# Side-chain swaps in a minibinder against a Rhizobium autoinducer binding domain

The target is an autoinducer binding domain-containing protein from Rhizobium sophorae.

Target sequence: MNVISAWLPSRRDRLAHHLRLHGRISAWLDSYESNDFVHVDPVMKHLRTTTFPFLWSQALKPTEWNEAEVRVMSHARNFGMHDGYTVPFWGPQMRVAFISFGIDGRILAEFERDALDFVALRLNNWLSENIDERRLSQPKPSTTLCRPRKSKRCICR

Starting binder: SKKKRKIYKKFIKKLSKKFDKIFDKYEEDSEDGDGDDDEILEELIDDMVDEVEDLLKELRKEFKKA

Co-folded model of the target and the binder:
């Protein structure tokens, strides 16, 4: 099971700027960002239309996906996410956070989805108090990228 | 069913207690100041996922018995 939480980014922003929490899925996130998937991802599109948790296989209507949407979901499968369960959390000013559970194609029974709803609620409450508040009280992170110098090599300390 | 709801409530209580311990451990590790915050958060997620998967397995077994 893979876990990710973020605030849904605006039309011109990146998912990486709004990450709250993620498991050991850096390769998936790197691929996601390199392909600019956030603007074509059917999960993100559906998040804007619902207040209820949803299974990707049931809510996203895979038979209606365009080529870009098929590409996103195919890449997710390559990283072990054959299906998923997403729980939205709507905040003030029409902002939405989400928690997604990526799963390896197992069918989730109703009682398992109910359990994941509880997990998502507990995790979202904790993220709001410990991650969202912490990041609001800190300056925006400057990129800590090594700045090129006049030498042949970038020097990072 | 009444049986399944009682089983579910028992497992939710168990899950809640395990999460309280996981979150407390993260707060203690963060206050220590020695660890990398990103690594500590990744360990929290690993522990949480492991507990969720274990409890889902137990819940499935108990629901089959009921």
């Amino acid at each position: 099971m893979n876990v990710i939480s973020a605030w849904l980014p605006s039309r011109r922003d990146r998912l990486a700027h709004h990450l709250r929490l993620h498991g050991r899925i850096s390769a998936w996130l790197d691929s996601y960002e390199s392909n600019d998937f956030v603007h074509v991802d059917p999960v993100m599109k559906h998040l804007r239309t619902t207040t209820f948790p949803f299974l990707w296989s049931q809510a996203l209507k895979p038979t209606e996906w365009n080529e870009a949407e098929v590409r996103v979901m195919s890449h997710a499968r390559n990283f072990g996410m054959h299906d998923g369960y997403t729980v939205p959390f709507w905040g003030p000013q029409m902002r939405v956070a989400f928690i997604s559970f990526g799963i390896d194609g197992r069918i989730l029974a109703e009682f398992e989805r109910d359990a994941l709803d509880f997990v998502a609620l507990r995790l979202n409450n904790w993220l709001s108090e410990n991650i969202d508040e912490r990041r609001l009280s800190q300056p925006k992170p400057s990129t800590t990228l090594c700045r090129p110098r006049k030498s042949k090599r970038c020097i990072c300390r | 069913s009444k049986k399944k709801r009682k089983i579910y409530k028992k497992f939710i209580k168990k899950l809640s207690k395990k999460f309280d311990k996981i979150f407390d451990k993260y707060e203690e590790d963060s206050e220590d100041g020695d660890g990398d915050d990103d690594e500590i958060l990744e360990e929290l997620i690993d522990d949480m996922v492991d507990e969720v998967e274990d409890l889902l397995k137990e819940l499935r077994k108990e629901f089959k018995k009921a």

All structures and binding effects here are computed estimates, untested by experiment.

## Trial 1: F23M/D37E

Q: Binder F23 rests against target W126, and binder D37 grazes target R134. How would F23M/D37E change engagement?

A: Predicted engagement is about the same, so the starting binder remains the parent sequence. M23 still meets W126, and the longer E37 forms a salt bridge with R134, without evident benefit.

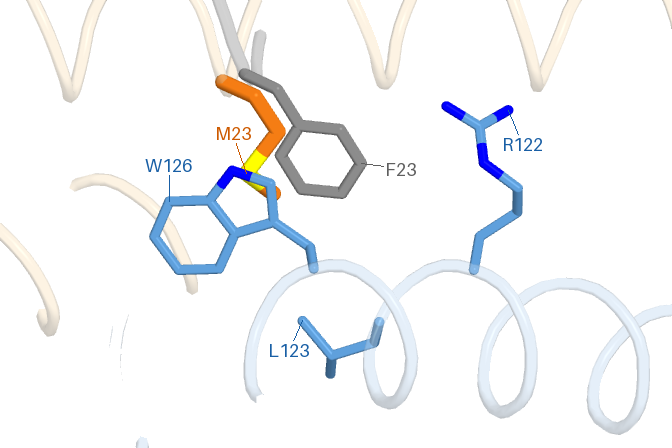
F23M near target R122, L123 and W126, with the old side chain gray, the new one orange and target residues blue. Only one of the repeated predictions is pictured each time, with dashes for its possible hydrogen bonds; the text follows the consensus of the predictions, so the two can differ.

## Trial 2: F19T/E53F

Q: Binder F19 lies against target V119 and R122, while binder E53 touches target M1 and hydrogen-bonds to its backbone. Should I worry about F19T/E53F?

A: Yes, binding is predicted to worsen. T19 hydrogen-bonds to R122 but leaves V119, and F53 contacts M1 and target R106 without the backbone bond. Either loss could be responsible.

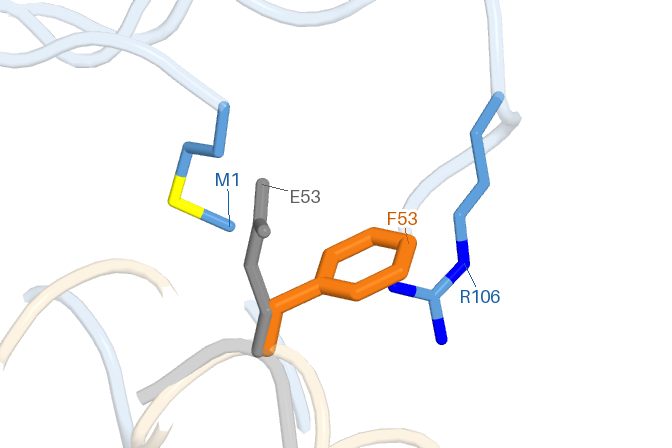
E53F near target M1 and R106, with the old binder overlaid on the new pose.

## Trial 3: L15G/I45E

Q: Binder L15 contacts target F118, and binder I45 covers target L21, H22 and G23. Is L15G/I45E worse at binding than the parent sequence?

A: No, they are comparable in the model. G15 hardly reaches F118, but binder F19 now does. E45 hydrogen-bonds to the backbone of target G23 and R24, perhaps offsetting lost packing.

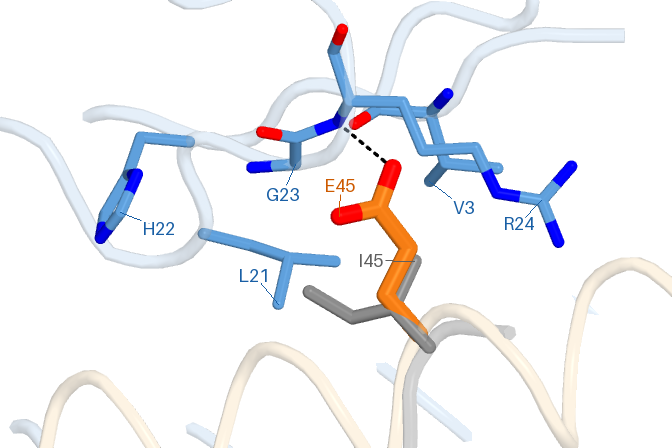
I45E beside target V3 and L21 through R24.

## Trial 4: D20I/F23L

Q: Binder D20 forms a salt bridge with target R122, and binder F23 meets target W126. Does D20I/F23L reduce binding?

A: Yes, predicted binding falls sharply. I20 has no stable contact, while L23 still touches W126. Losing the charge pair is a plausible cause, though the smaller L23 may contribute.

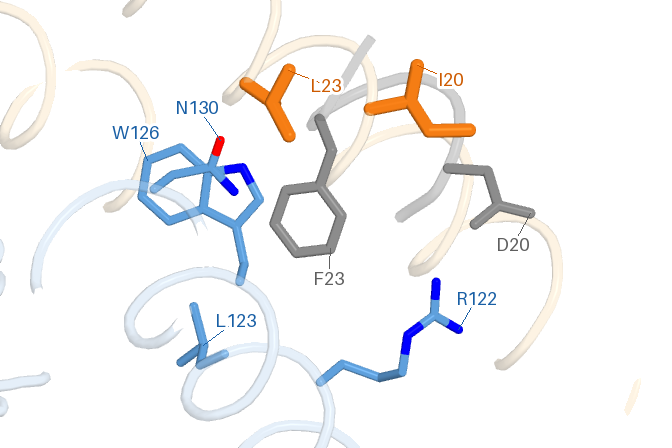
D20I/F23L near target R122, L123, W126 and N130.

## Trial 5: E39F/E43R

Q: Binder E39 and E43 make no lasting target contact. How would E39F/E43R change engagement?

A: Modeled engagement is essentially unchanged. Neither new side chain engages the target, which probably explains why such different chemistry is tolerated.

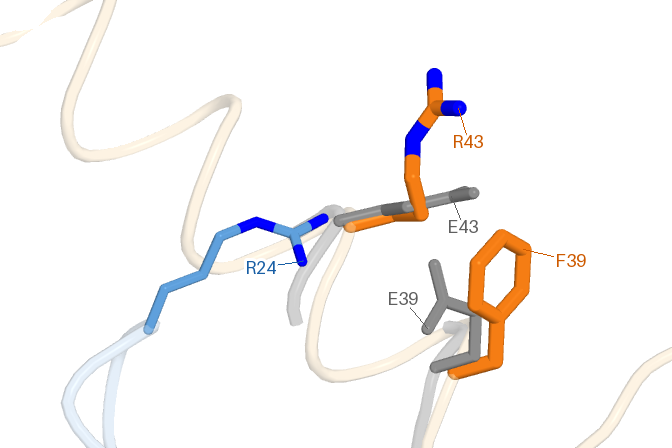
E39F/E43R with target R24.

## Trial 6: L15M/E42D

Q: Binder L15 touches target F118, and binder E42 forms a salt bridge with target R24. Could L15M/E42D wreck binding?

A: No, the prediction barely moves. M15 contacts target F118 and V119, and D42 keeps the salt bridge. Both swaps preserve the original chemistry.

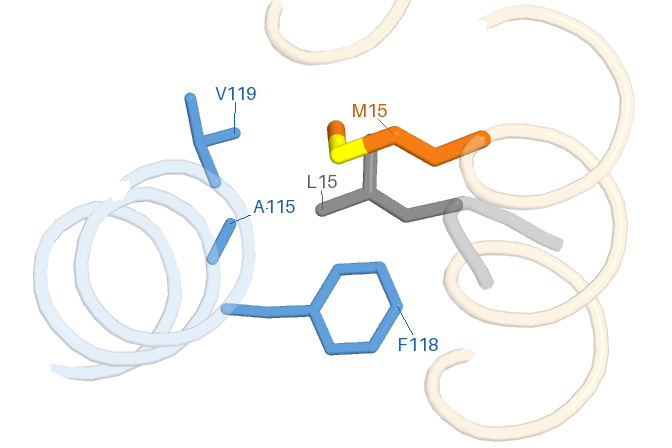
L15M near target A115, F118 and V119.

## Trial 7: E53S/L59R

Q: Binder E53 hydrogen-bonds to the backbone of target M1, and binder L59 leans on target F111. Does E53S/L59R bind worse than the parent sequence?

A: Yes, it is predicted to be worse. Both new residues only brush their partners. Serine is probably too short, and charged arginine may be a poor substitute for leucine's nonpolar surface.

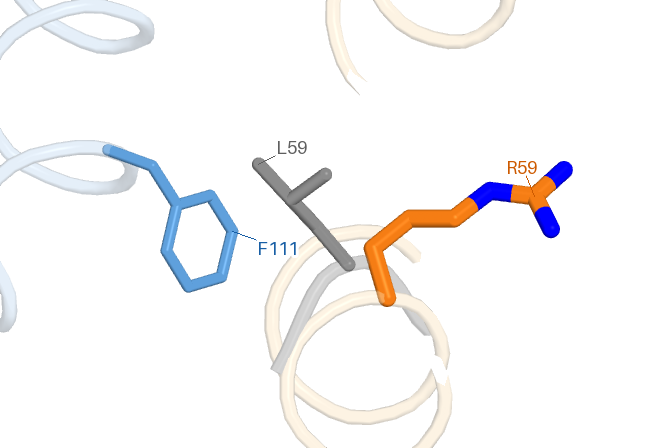
L59R near target F111, with the old binder overlaid on the new pose.

## Trial 8: S16N/E27I

Q: Binder S16 contacts target F118 and hydrogen-bonds to target R122, while binder E27 skims target W126 and N130. Does S16N/E27I reduce binding?

A: No, predicted binding increases, and this becomes the parent sequence. N16 keeps both partners, and I27 remains peripheral. Elsewhere, binder Y26 reaches target I131 and binder S30 hydrogen-bonds to target R134, so the first helix may sit better overall.

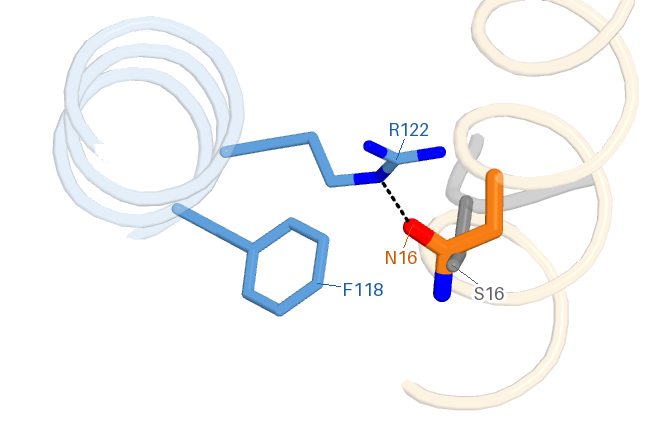
S16N beside target F118 and R122.

## Trial 9: F23I/M48L

Q: Binder F23 now touches target L123 and W126, and binder M48 touches target V3 and L123. How would F23I/M48L change engagement?

A: It weakens predicted engagement. I23 retains only W126, and L48 only L123. These branched side chains may lack the reach to fill this hydrophobic patch.

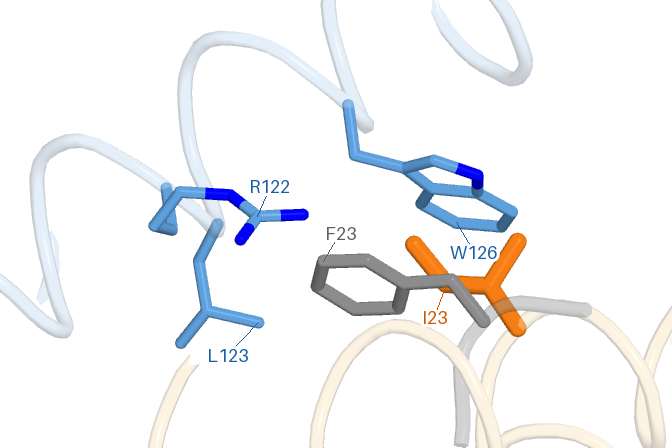
F23I near target R122, L123 and W126.

## Trial 10: E42Q/F63W

Q: Binder E42 pairs with the charge of target R24, and binder F63 sits against target F111. Is E42Q/F63W cause for worry?

A: No, it should enhance binding according to the model, and it becomes the parent sequence. Q42 touches R24 without a salt bridge, and W63 stays on F111. The larger ring may cover F111 better, but neither swap is tried alone.

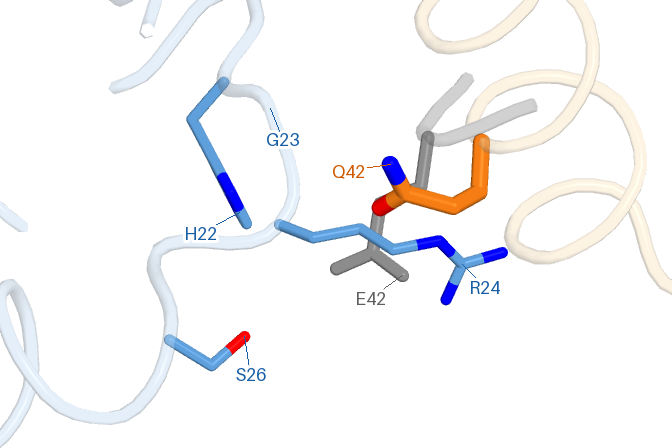
E42Q beside target H22, G23, R24 and S26.

## Trial 11: F23L/R60N

Q: Binder F23 contacts target L123 and W126. Binder R60 lies against target R106, F111 and E112, forming a salt bridge with E112. Is F23L/R60N worse than the parent sequence?

A: Yes, predicted binding is far worse. L23 loses L123, and the short, neutral N60 scarcely reaches its neighbors. The missing salt bridge may matter, but F23L features in both large drops so far.

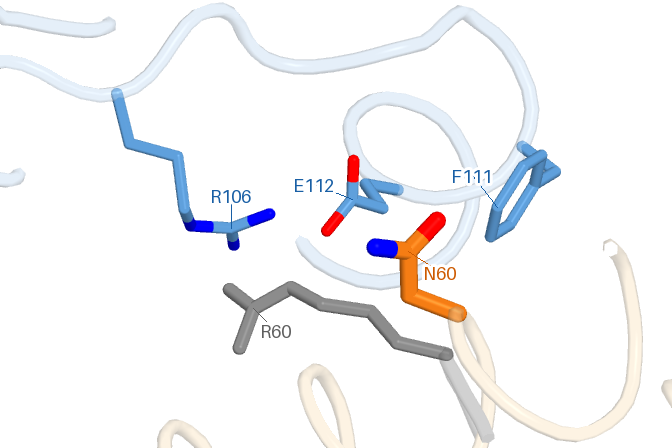
R60N near target R106, F111 and E112.

## Trial 12: F11I/L15E

Q: Binder F11 touches target A115, and binder L15 touches target F118 and V119. Does F11I/L15E reduce binding?

A: No, computed binding holds. I11 loses steady contact, E15 keeps only F118, and binder F19 picks up F118, possibly compensating. Position 15 has now accepted glycine, methionine and glutamate.

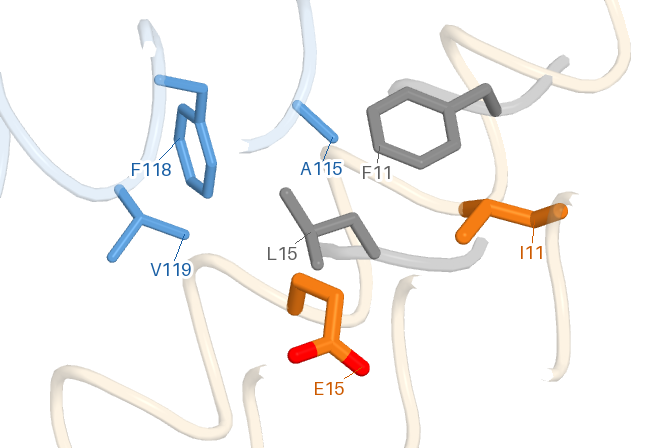
F11I/L15E near target A115, F118 and V119.

## Trial 13: I7V/Y8F

Q: Binder I7 has no stable contact, while binder Y8 rests on target D114 and A115 and hydrogen-bonds to the D114 backbone. How would I7V/Y8F change engagement?

A: It strengthens predicted engagement and becomes the parent sequence. V7 stays clear of the target. F8 gives up the hydrogen bond but adds target F118, so ring packing may be worth more here than the hydroxyl.

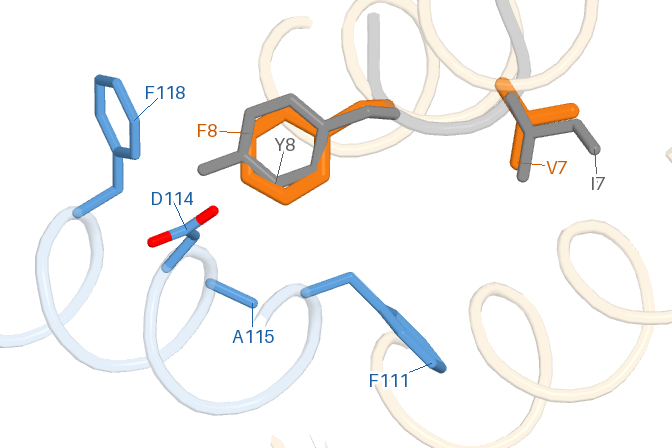
I7V/Y8F near target F111, D114, A115 and F118.

## Trial 14: F8R/E31Y

Q: Binder F8 contacts target D114, A115 and F118, and binder E31 hydrogen-bonds to target S151. Might F8R/E31Y ruin binding?

A: No, it seems to leave modeled binding alone. R8 merely grazes D114, and Y31 skims target R149 and I155. Binder D46 gains a hydrogen bond to the target R24 backbone, perhaps compensating. A ring at position 8 appears dispensable.

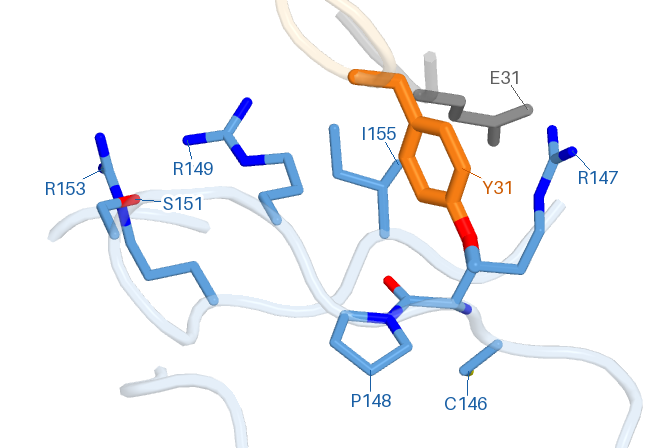
E31Y near target C146 through R149, S151, R153 and I155.

## Trial 15: Q42E/I45L

Q: Binder Q42 touches target R24, and binder I45 touches target L21 and H22. Does Q42E/I45L bind worse than the parent sequence?

A: No, the predictions are comparable. E42 contacts R24 without restoring the salt bridge, and L45 adds target V3 and G23. Tolerance of glutamate hints that the gain in trial 10 owes more to W63.

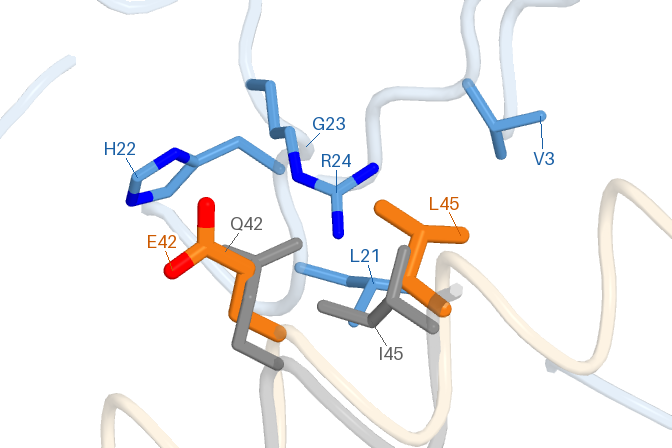
Q42E/I45L beside target V3 and L21 through R24.

## Trial 16: N16G/L59V

Q: Binder N16 hydrogen-bonds to target R122, and binder L59 meets target F111. Does N16G/L59V reduce binding?

A: Yes, the predicted loss is large. G16 lacks the hydrogen bond, while the shorter V59 still touches F111. Glycine can also destabilize a helix, but its tolerance at position 15 points more toward the lost bond or thinner F111 packing.

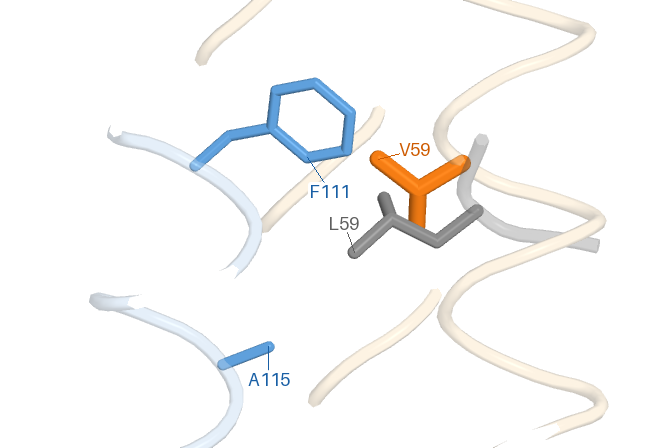
L59V near target F111 and A115.

## Trial 17: E31S/Q42Y

Q: Binder E31 hydrogen-bonds to target S151, and binder Q42 lies against target R24. How would E31S/Q42Y change engagement?

A: Predicted engagement stays level. S31 makes no lasting contact, while Y42 spreads over target H22, G23 and R24 and hydrogen-bonds to target S26. The changes may cancel, or both positions may matter little.

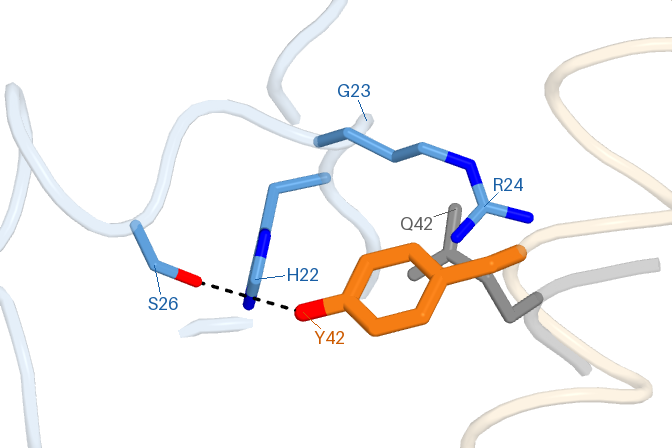
Q42Y beside target H22, G23, R24 and S26.

## Trial 18: Q42S/W63T

Q: Binder Q42 contacts target R24, and binder W63 contacts target F111. Should I worry about Q42S/W63T?

A: Yes, binding is predicted to worsen greatly. S42 hydrogen-bonds to the target H22 backbone, and the much smaller T63 still touches F111. Since position 42 accepts varied residues, losing the large ring is the likelier cause.

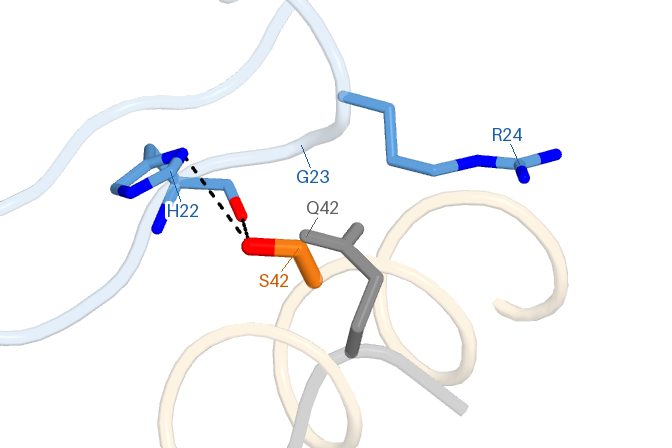
Q42S beside target H22, G23 and R24.

## What the target wants from a binder

The best design, from trial 13, carries I7V/Y8F/S16N/E27I/E42Q/F63W and is predicted to bind far better than the start, with a confidently modeled interface.

Final binder: SKKKRKVFKKFIKKLNKKFDKIFDKYIEDSEDGDGDDDEILQELIDDMVDEVEDLLKELRKEWKKA

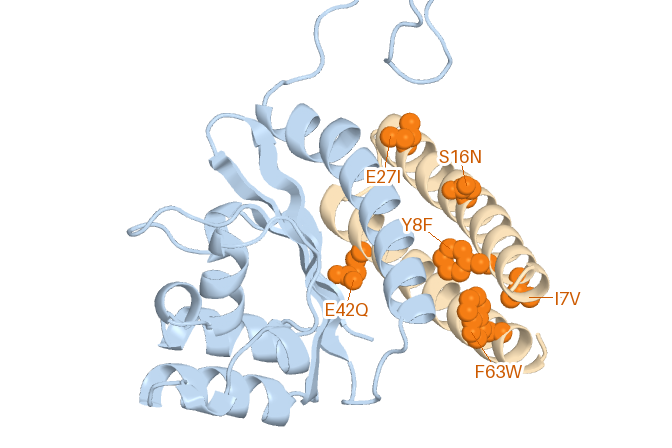
The final complex, with the target pale blue, the binder pale orange and side chains differing from the start as orange spheres.

Because swaps come in pairs, each positional preference is an inference. The predictions favor hydrophobic bulk along the target's helical face: binder L59 and a large aromatic at 63 against target F111, binder F19 against target V119, and binder F23 and M48 against target L123, with F23 also on target W126. Methionine is tolerated at 23.

They also favor specific polar partners: binder N16 and D20 for target R122, binder R60 for target E112, and binder E53 for the target M1 backbone. Binder positions 8, 11, 15, 31, 39, 42, 43 and 45 are more forgiving, and extra contacts there often bring no predicted gain.

The predictions argue against leucine or isoleucine at binder position 23, shortening or charging the side chain at 59, shrinking the one at 63, and removing those polar partners.